Substitutions in an antibody Fv directed at a bacterial DUF4258 protein

The target was a bacterial DUF4258 domain-containing protein, or possibly one domain of it. Its binding site combined a largely hydrophobic strand surface with an adjacent helix and several loops.

Target sequence: MHQRKISADEIKEVLTEGEIIEEYPGDRPFQTRLLLGYTKKGRSLHTVVAVGPEAPMLWVITVYEPDPKEWEEGLKKRRKEQ

Starting Fv: VH: EVQLVESGAEVKKPGSSVKVSCMASGGTFGNADFSWVRQAPGQGLEWMGGIYPRYRIKNYAQKFQGRVTITADASTSTVYMELSSLRSEDTAVYYCARAELFFNSYFNNNALEVWGQGTTVTVSS VL: QSALTQPASLSGSPGQSITISCSGSSSDDDDIIFYSWYQQHPGKAPKLIIYDDSKRPSGVSDRLSGSKSGTTASLTISGLQAEDEADYYCSSSDVSEPGVFGGGTKLTVL

Residues are numbered sequentially along each chain. The prefixes H: and L: mark the antibody's heavy and light chains, and unprefixed residues belong to the target. Structures and effects on binding were all computed, and none was measured.

In the starting model, CDR-H3 and CDR-L3 lay along the target strand from W59 to V63, while CDR-H2 reached Y24, D27, Y64 and R78. Each candidate was built on and compared with the reference, the best design up to that point.

(1) H:Y55N/H:R56V/L:D29N gave a predicted loss. In CDR-H2, H:Y55 had packed against Y24, T32 and V48 and hydrogen bonded to D27 and T32, whereas the smaller asparagine engaged Y64 instead. H:V56 removed a like-charge pairing with R78 but also the packing there, and L:N29 in CDR-L1 lost hold of S7 and A8. Any of these changes could have contributed.

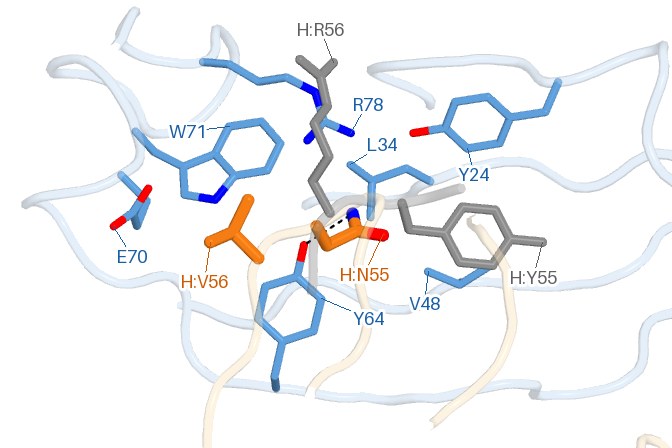
H:Y55N/H:R56V near Y24, V48, Y64 and R78, with old side chains in gray, new ones in orange and target residues in blue. In every panel, a dashed line is a polar contact in that particular model; the text follows the consensus of the predictions, so the two can differ.

(2) With H:I57V, predicted affinity fell. Both side chains at this CDR-H2 position packed against Y64, and H:R56 even gained a salt bridge to E81. The shorter valine may have covered the ring less well, but the contacts did not establish a cause.

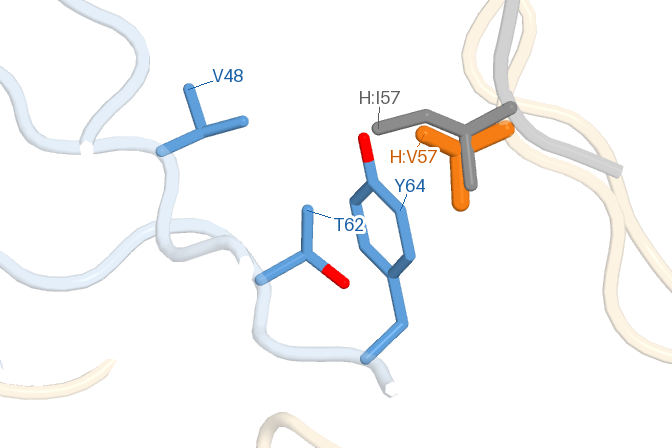
H:I57V with V48, T62 and Y64.

(3) L:I33L was predicted to be neutral. Neither isomer made steady contact with the target from this CDR-L1 position, and the loss of packing between L:D29 and S7 carried no evident cost.

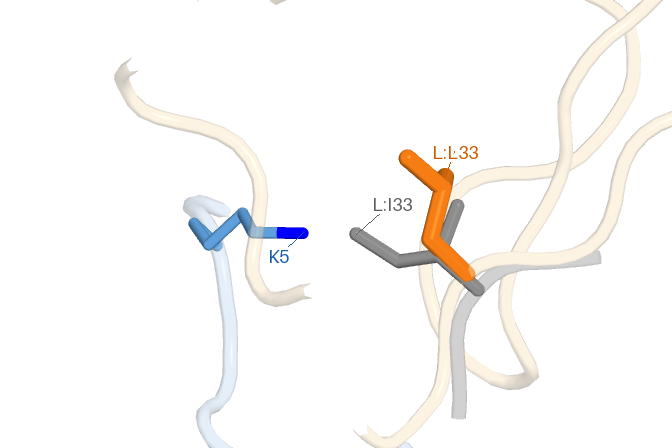
L:I33L with K5.

(4) H:D33L/H:N110Q produced a predicted gain and became the reference. H:33 in CDR-H1 had no steady target contact before or after, and the longer H:Q110 in CDR-H3 only grazed I61 and T62. Nearby, H:N31 exchanged a hydrogen bond to the R28 backbone for packing against D27. These small differences did not clearly explain the gain.

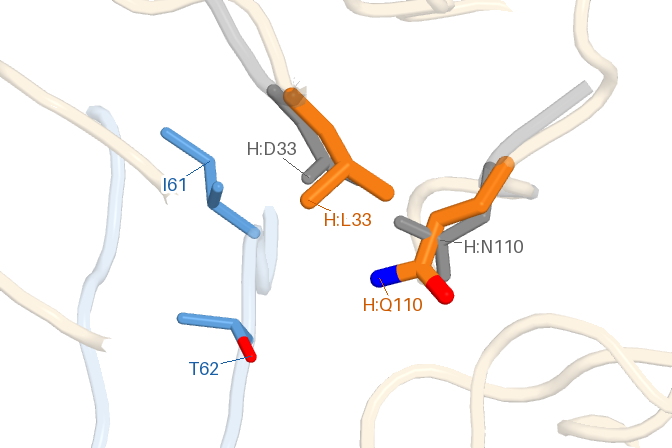
H:D33L/H:N110Q with I61 and T62.

(5) H:L101G/H:S105I caused a large predicted loss. In the reference, H:L101 packed against I61 and H:S105 lightly touched W59. The candidate could not be placed on the target with confidence, so its contacts were unknown. A flexible glycine or a bulky, branched isoleucine might each have disturbed the shape of CDR-H3.

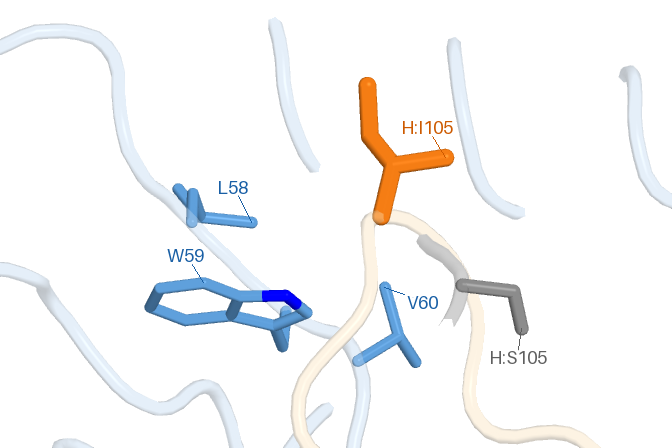
H:S105I, laid onto the reference pose, with L58, W59 and V60.

(6) H:R54Y/L:V95Y was predicted to be deleterious. Tyrosine at H:54 in CDR-H2 packed against Y24, G26 and D27 and hydrogen bonded to the G26 backbone, but gave up the salt bridge to D27. In CDR-L3, L:Y95 kept the backbone hydrogen bonds to T62 and V63, yet packed only against V60, where valine had also covered I61 to V63. The larger ring probably fitted the strand less closely, although the lost charge pair could equally have mattered.

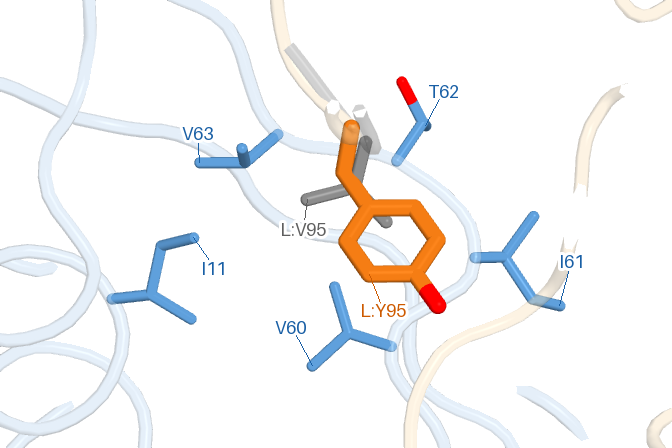
L:V95Y with I11, V60, I61, T62 and V63.

(7) Predicted affinity also fell with H:F107N/H:N108D in CDR-H3. H:F107 had packed against I11 and V60, while its replacement merely brushed W59. H:D108 retained neither the backbone pairing with V60 nor the contacts with I61, and H:Y106 lost its own backbone bond to V60. A small polar residue and a carboxylate appeared poorly suited to this hydrophobic strand edge.

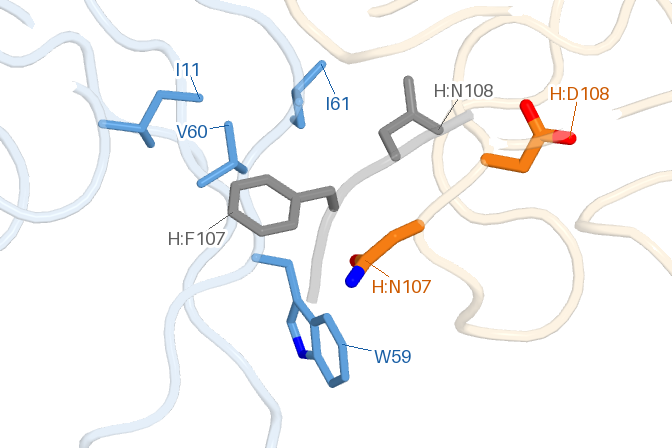
H:F107N/H:N108D with I11, W59, V60 and I61.

(8) H:N108V left predicted affinity essentially unchanged. Valine kept the backbone pairing with V60 and packed against W59, V60 and I61. It gave up the asparagine's hydrogen bond to the I61 backbone, which H:Q110 now bonded instead. H:Y52 and H:L101 lost packing against I61, and H:Y55 against T32, perhaps offsetting the new contacts. The substitution was not retained.

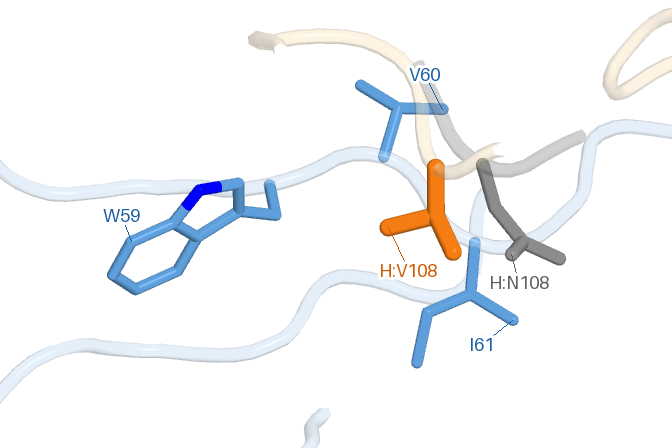
H:N108V with W59, V60 and I61.

(9) For H:Y55D/H:L101M, the predicted loss was large. Aspartate formed a salt bridge with R78 and contacted Y64, but lay near the like-charged E22 and abandoned the tyrosine's contacts with Y24, D27, T32 and V48. The binder shifted on the target. Methionine still packed against I61, which made H:55 the likelier source of the loss.

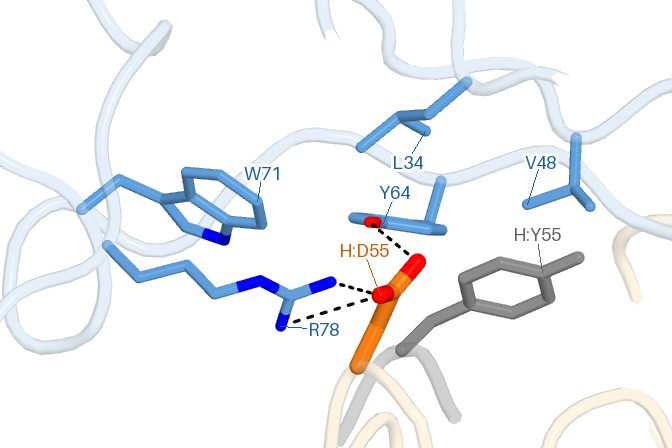
H:Y55D with L34, V48, Y64 and R78, the reference binder laid onto the new pose.

(10) H:Y55V/L:D30E lowered predicted affinity sharply. Valine packed against L34 and Y64 but reproduced none of the tyrosine's hydrogen bonds, and L:30 in CDR-L1 had no steady target contact in either form. Together with the asparagine and aspartate candidates, this suggested that H:55 needed both the reach of the ring and its hydroxyl, although it was never changed alone.

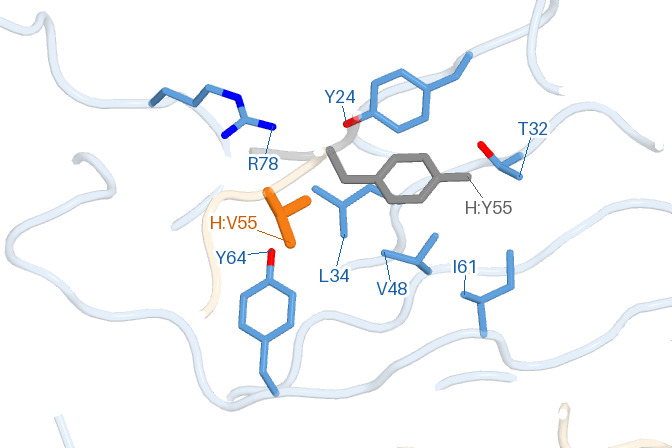
H:Y55V with Y24, T32, L34, V48 and Y64.

(11) H:R54G/H:F103L was predicted to be strongly deleterious. Glycine removed the salt bridge and packing at D27. In CDR-H3, H:F103 had rested against P29, A50 and W59, whereas leucine made only marginal contact with W59. Neighboring H:F102 picked up R28 and P29, apparently without compensating for the weakening of both sites.

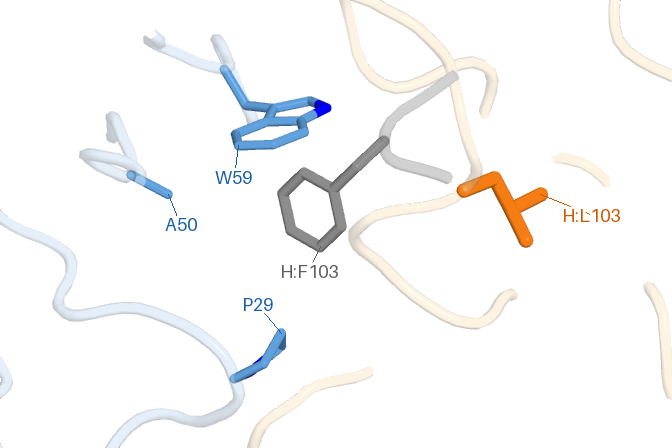
H:F103L with P29, A50 and W59.

(12) A large predicted loss followed H:N31R/H:F103S. Arginine in CDR-H1 kept the packing against D27 and added packing and a hydrogen bond at R28. Serine, however, made no steady contact with the hydrophobic patch that H:F103 had covered. H:F102 took up contacts with P29, A50 and I61, but was probably an inadequate replacement for the original ring.

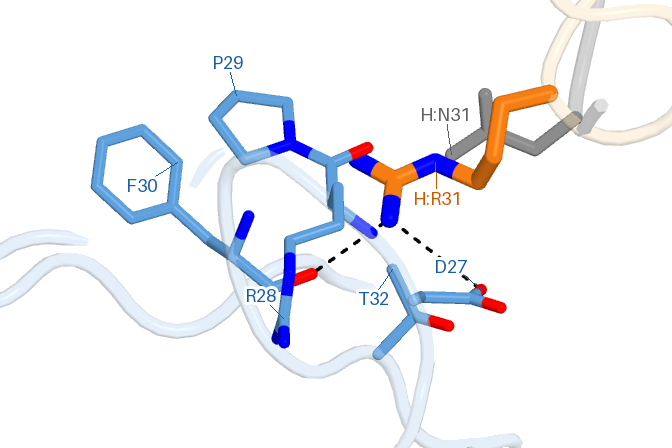
H:N31R with D27, R28, P29, F30 and T32.

(13) With H:Y106F, predicted affinity rose, and the candidate became the reference. The tyrosine's only steady interaction had been a backbone pairing with V60. Phenylalanine kept it and packed against L15, L58 and V60, while H:F107 gained contact with A8. Removing the hydroxyl probably let this CDR-H3 ring settle between helix and strand without burying a polar group.

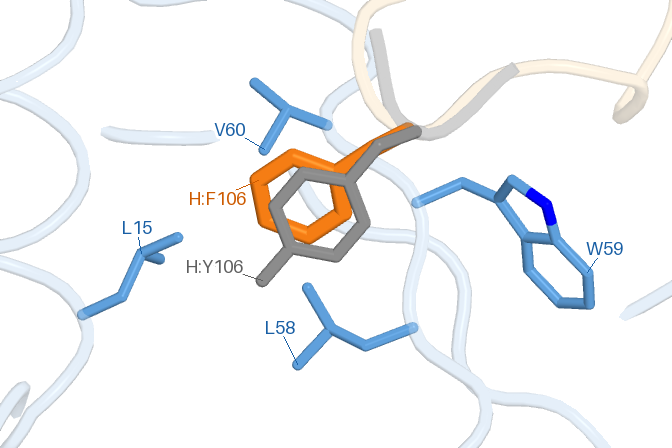
H:Y106F with L15, L58, W59 and V60.

(14) H:N108V/L:G99E was predicted to be beneficial and was carried forward. Valine again preserved the backbone pairing with V60 and extended packing from I61 to W59 and V60. H:Q110 gained a hydrogen bond to the I61 backbone, while H:L101 loosened from I61. L:99 in CDR-L3 had no steady target contact before or after. Because H:N108V alone had been neutral, the gain could have reflected the new H:F106 background, an indirect effect of L:E99, or both.

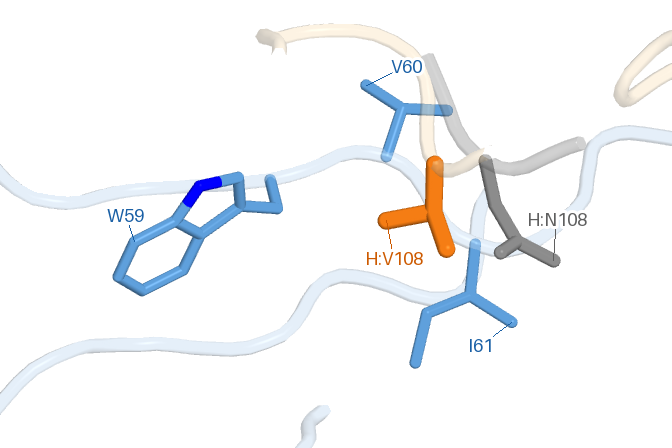
H:N108V with W59, V60 and I61.

(15) Predicted affinity fell steeply with H:I57M/H:F103M. H:M57 still packed against Y64. H:M103 kept F30 and W59 but lost P29 and A50, and elsewhere H:Y55 lost its hydrogen bond to D27 and H:F106 its packing against L58. A flexible hydrophobic chain seemed unable to replace the flat ring, though a cost at H:57 could not be excluded.

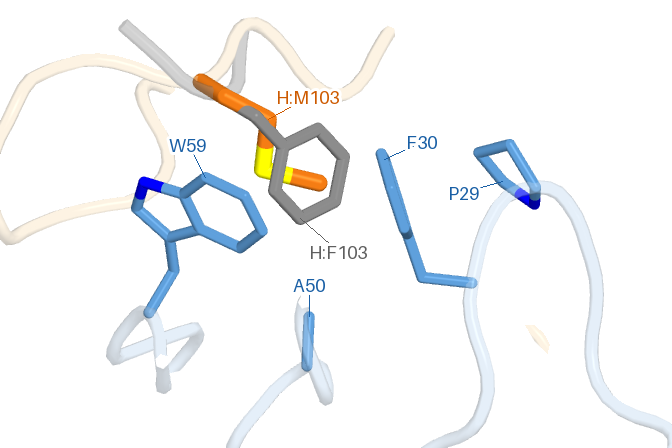
H:F103M with P29, F30, A50 and W59.

(16) H:N31R/H:Y52W resulted in a predicted loss. Arginine kept the packing against D27 and added a hydrogen bond to the R28 backbone, and tryptophan in CDR-H2 extended packing from T62 to I61. Only the hydrogen bond from H:Q110 to I61 disappeared, so the contacts offered little explanation.

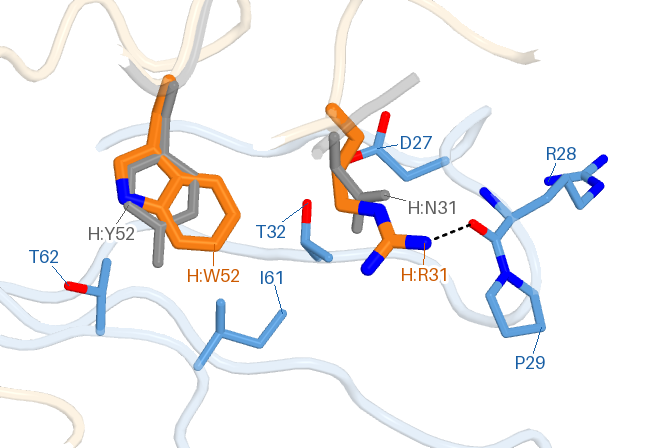
H:N31R/H:Y52W with D27, R28, I61 and T62.

(17) H:F103Y made no appreciable difference to predicted affinity and was not adopted. Tyrosine retained the packing against P29, F30, A50 and W59 and added a hydrogen bond from its backbone to W59. Set against the leucine, serine and methionine candidates, this suggested that the patch favored an aromatic ring and tolerated a hydroxyl.

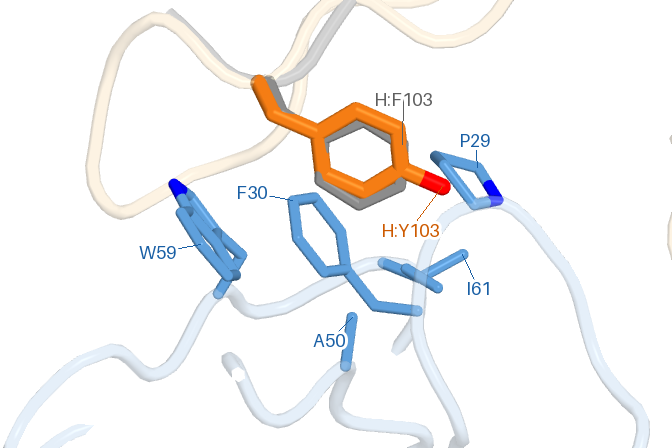
H:F103Y with P29, F30, A50 and W59.

(18) H:F34I/H:L101K/L:D53V gave a predicted gain and became the reference. Lysine packed against I61, presumably through its aliphatic stem, where leucine had by then made only slight contact. H:34 in CDR-H1 and L:53 in CDR-L2 had no steady target contact before or after. H:N31 gained a hydrogen bond to D27, while H:Q110 lost its bond to I61. The gain could not be assigned to any one substitution.

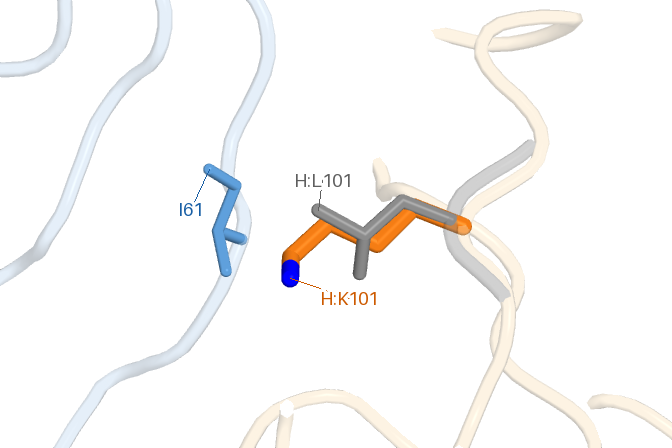
H:L101K with I61.

Candidate 18 was the best design overall, with a confidently modelled interface and a large predicted gain over the start. It carried H:D33L/H:F34I/H:L101K/H:Y106F/H:N108V/H:N110Q/L:D53V/L:G99E.

Final Fv: VH: EVQLVESGAEVKKPGSSVKVSCMASGGTFGNALISWVRQAPGQGLEWMGGIYPRYRIKNYAQKFQGRVTITADASTSTVYMELSSLRSEDTAVYYCARAEKFFNSFFVNQALEVWGQGTTVTVSS VL: QSALTQPASLSGSPGQSITISCSGSSSDDDDIIFYSWYQQHPGKAPKLIIYDVSKRPSGVSDRLSGSKSGTTASLTISGLQAEDEADYYCSSSDVSEPEVFGGGTKLTVL

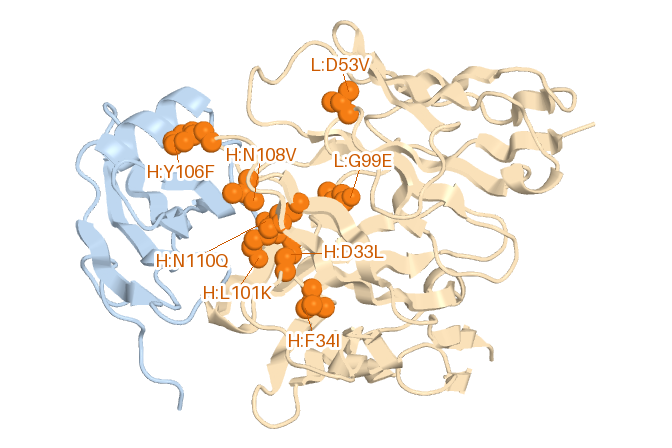
The final complex, with the target in pale blue, the binder in pale orange and side chains that differ from the start as orange spheres.

Overall, the predictions favored a binder that paired its backbone with the target strand, through H:106 and H:108 at V60 and L:95 at V63, and covered the surrounding hydrophobic surface. Phenylalanine suited H:106, against L15 and L58, and was the only single substitution to give a predicted gain. The preferred designs also had phenylalanine at H:107 against A8 and I11, valine or asparagine at H:108, a compact valine at L:95, and phenylalanine or tyrosine at H:103 against P29, F30 and W59. In CDR-H2, they kept H:R54 paired with D27, H:Y55 packed against Y24 and V48 and hydrogen bonded to D27 and T32, and isoleucine rather than valine at H:57 against Y64.

The predictions disfavored smaller residues at H:55, non-aromatic residues at H:103, an asparagine and aspartate pair at H:107 and H:108, and glycine at H:101 combined with isoleucine at H:105. These inferences came from combined substitutions and were correspondingly less certain. Added contacts alone, as with H:N31R/H:Y52W, did not ensure a predicted gain.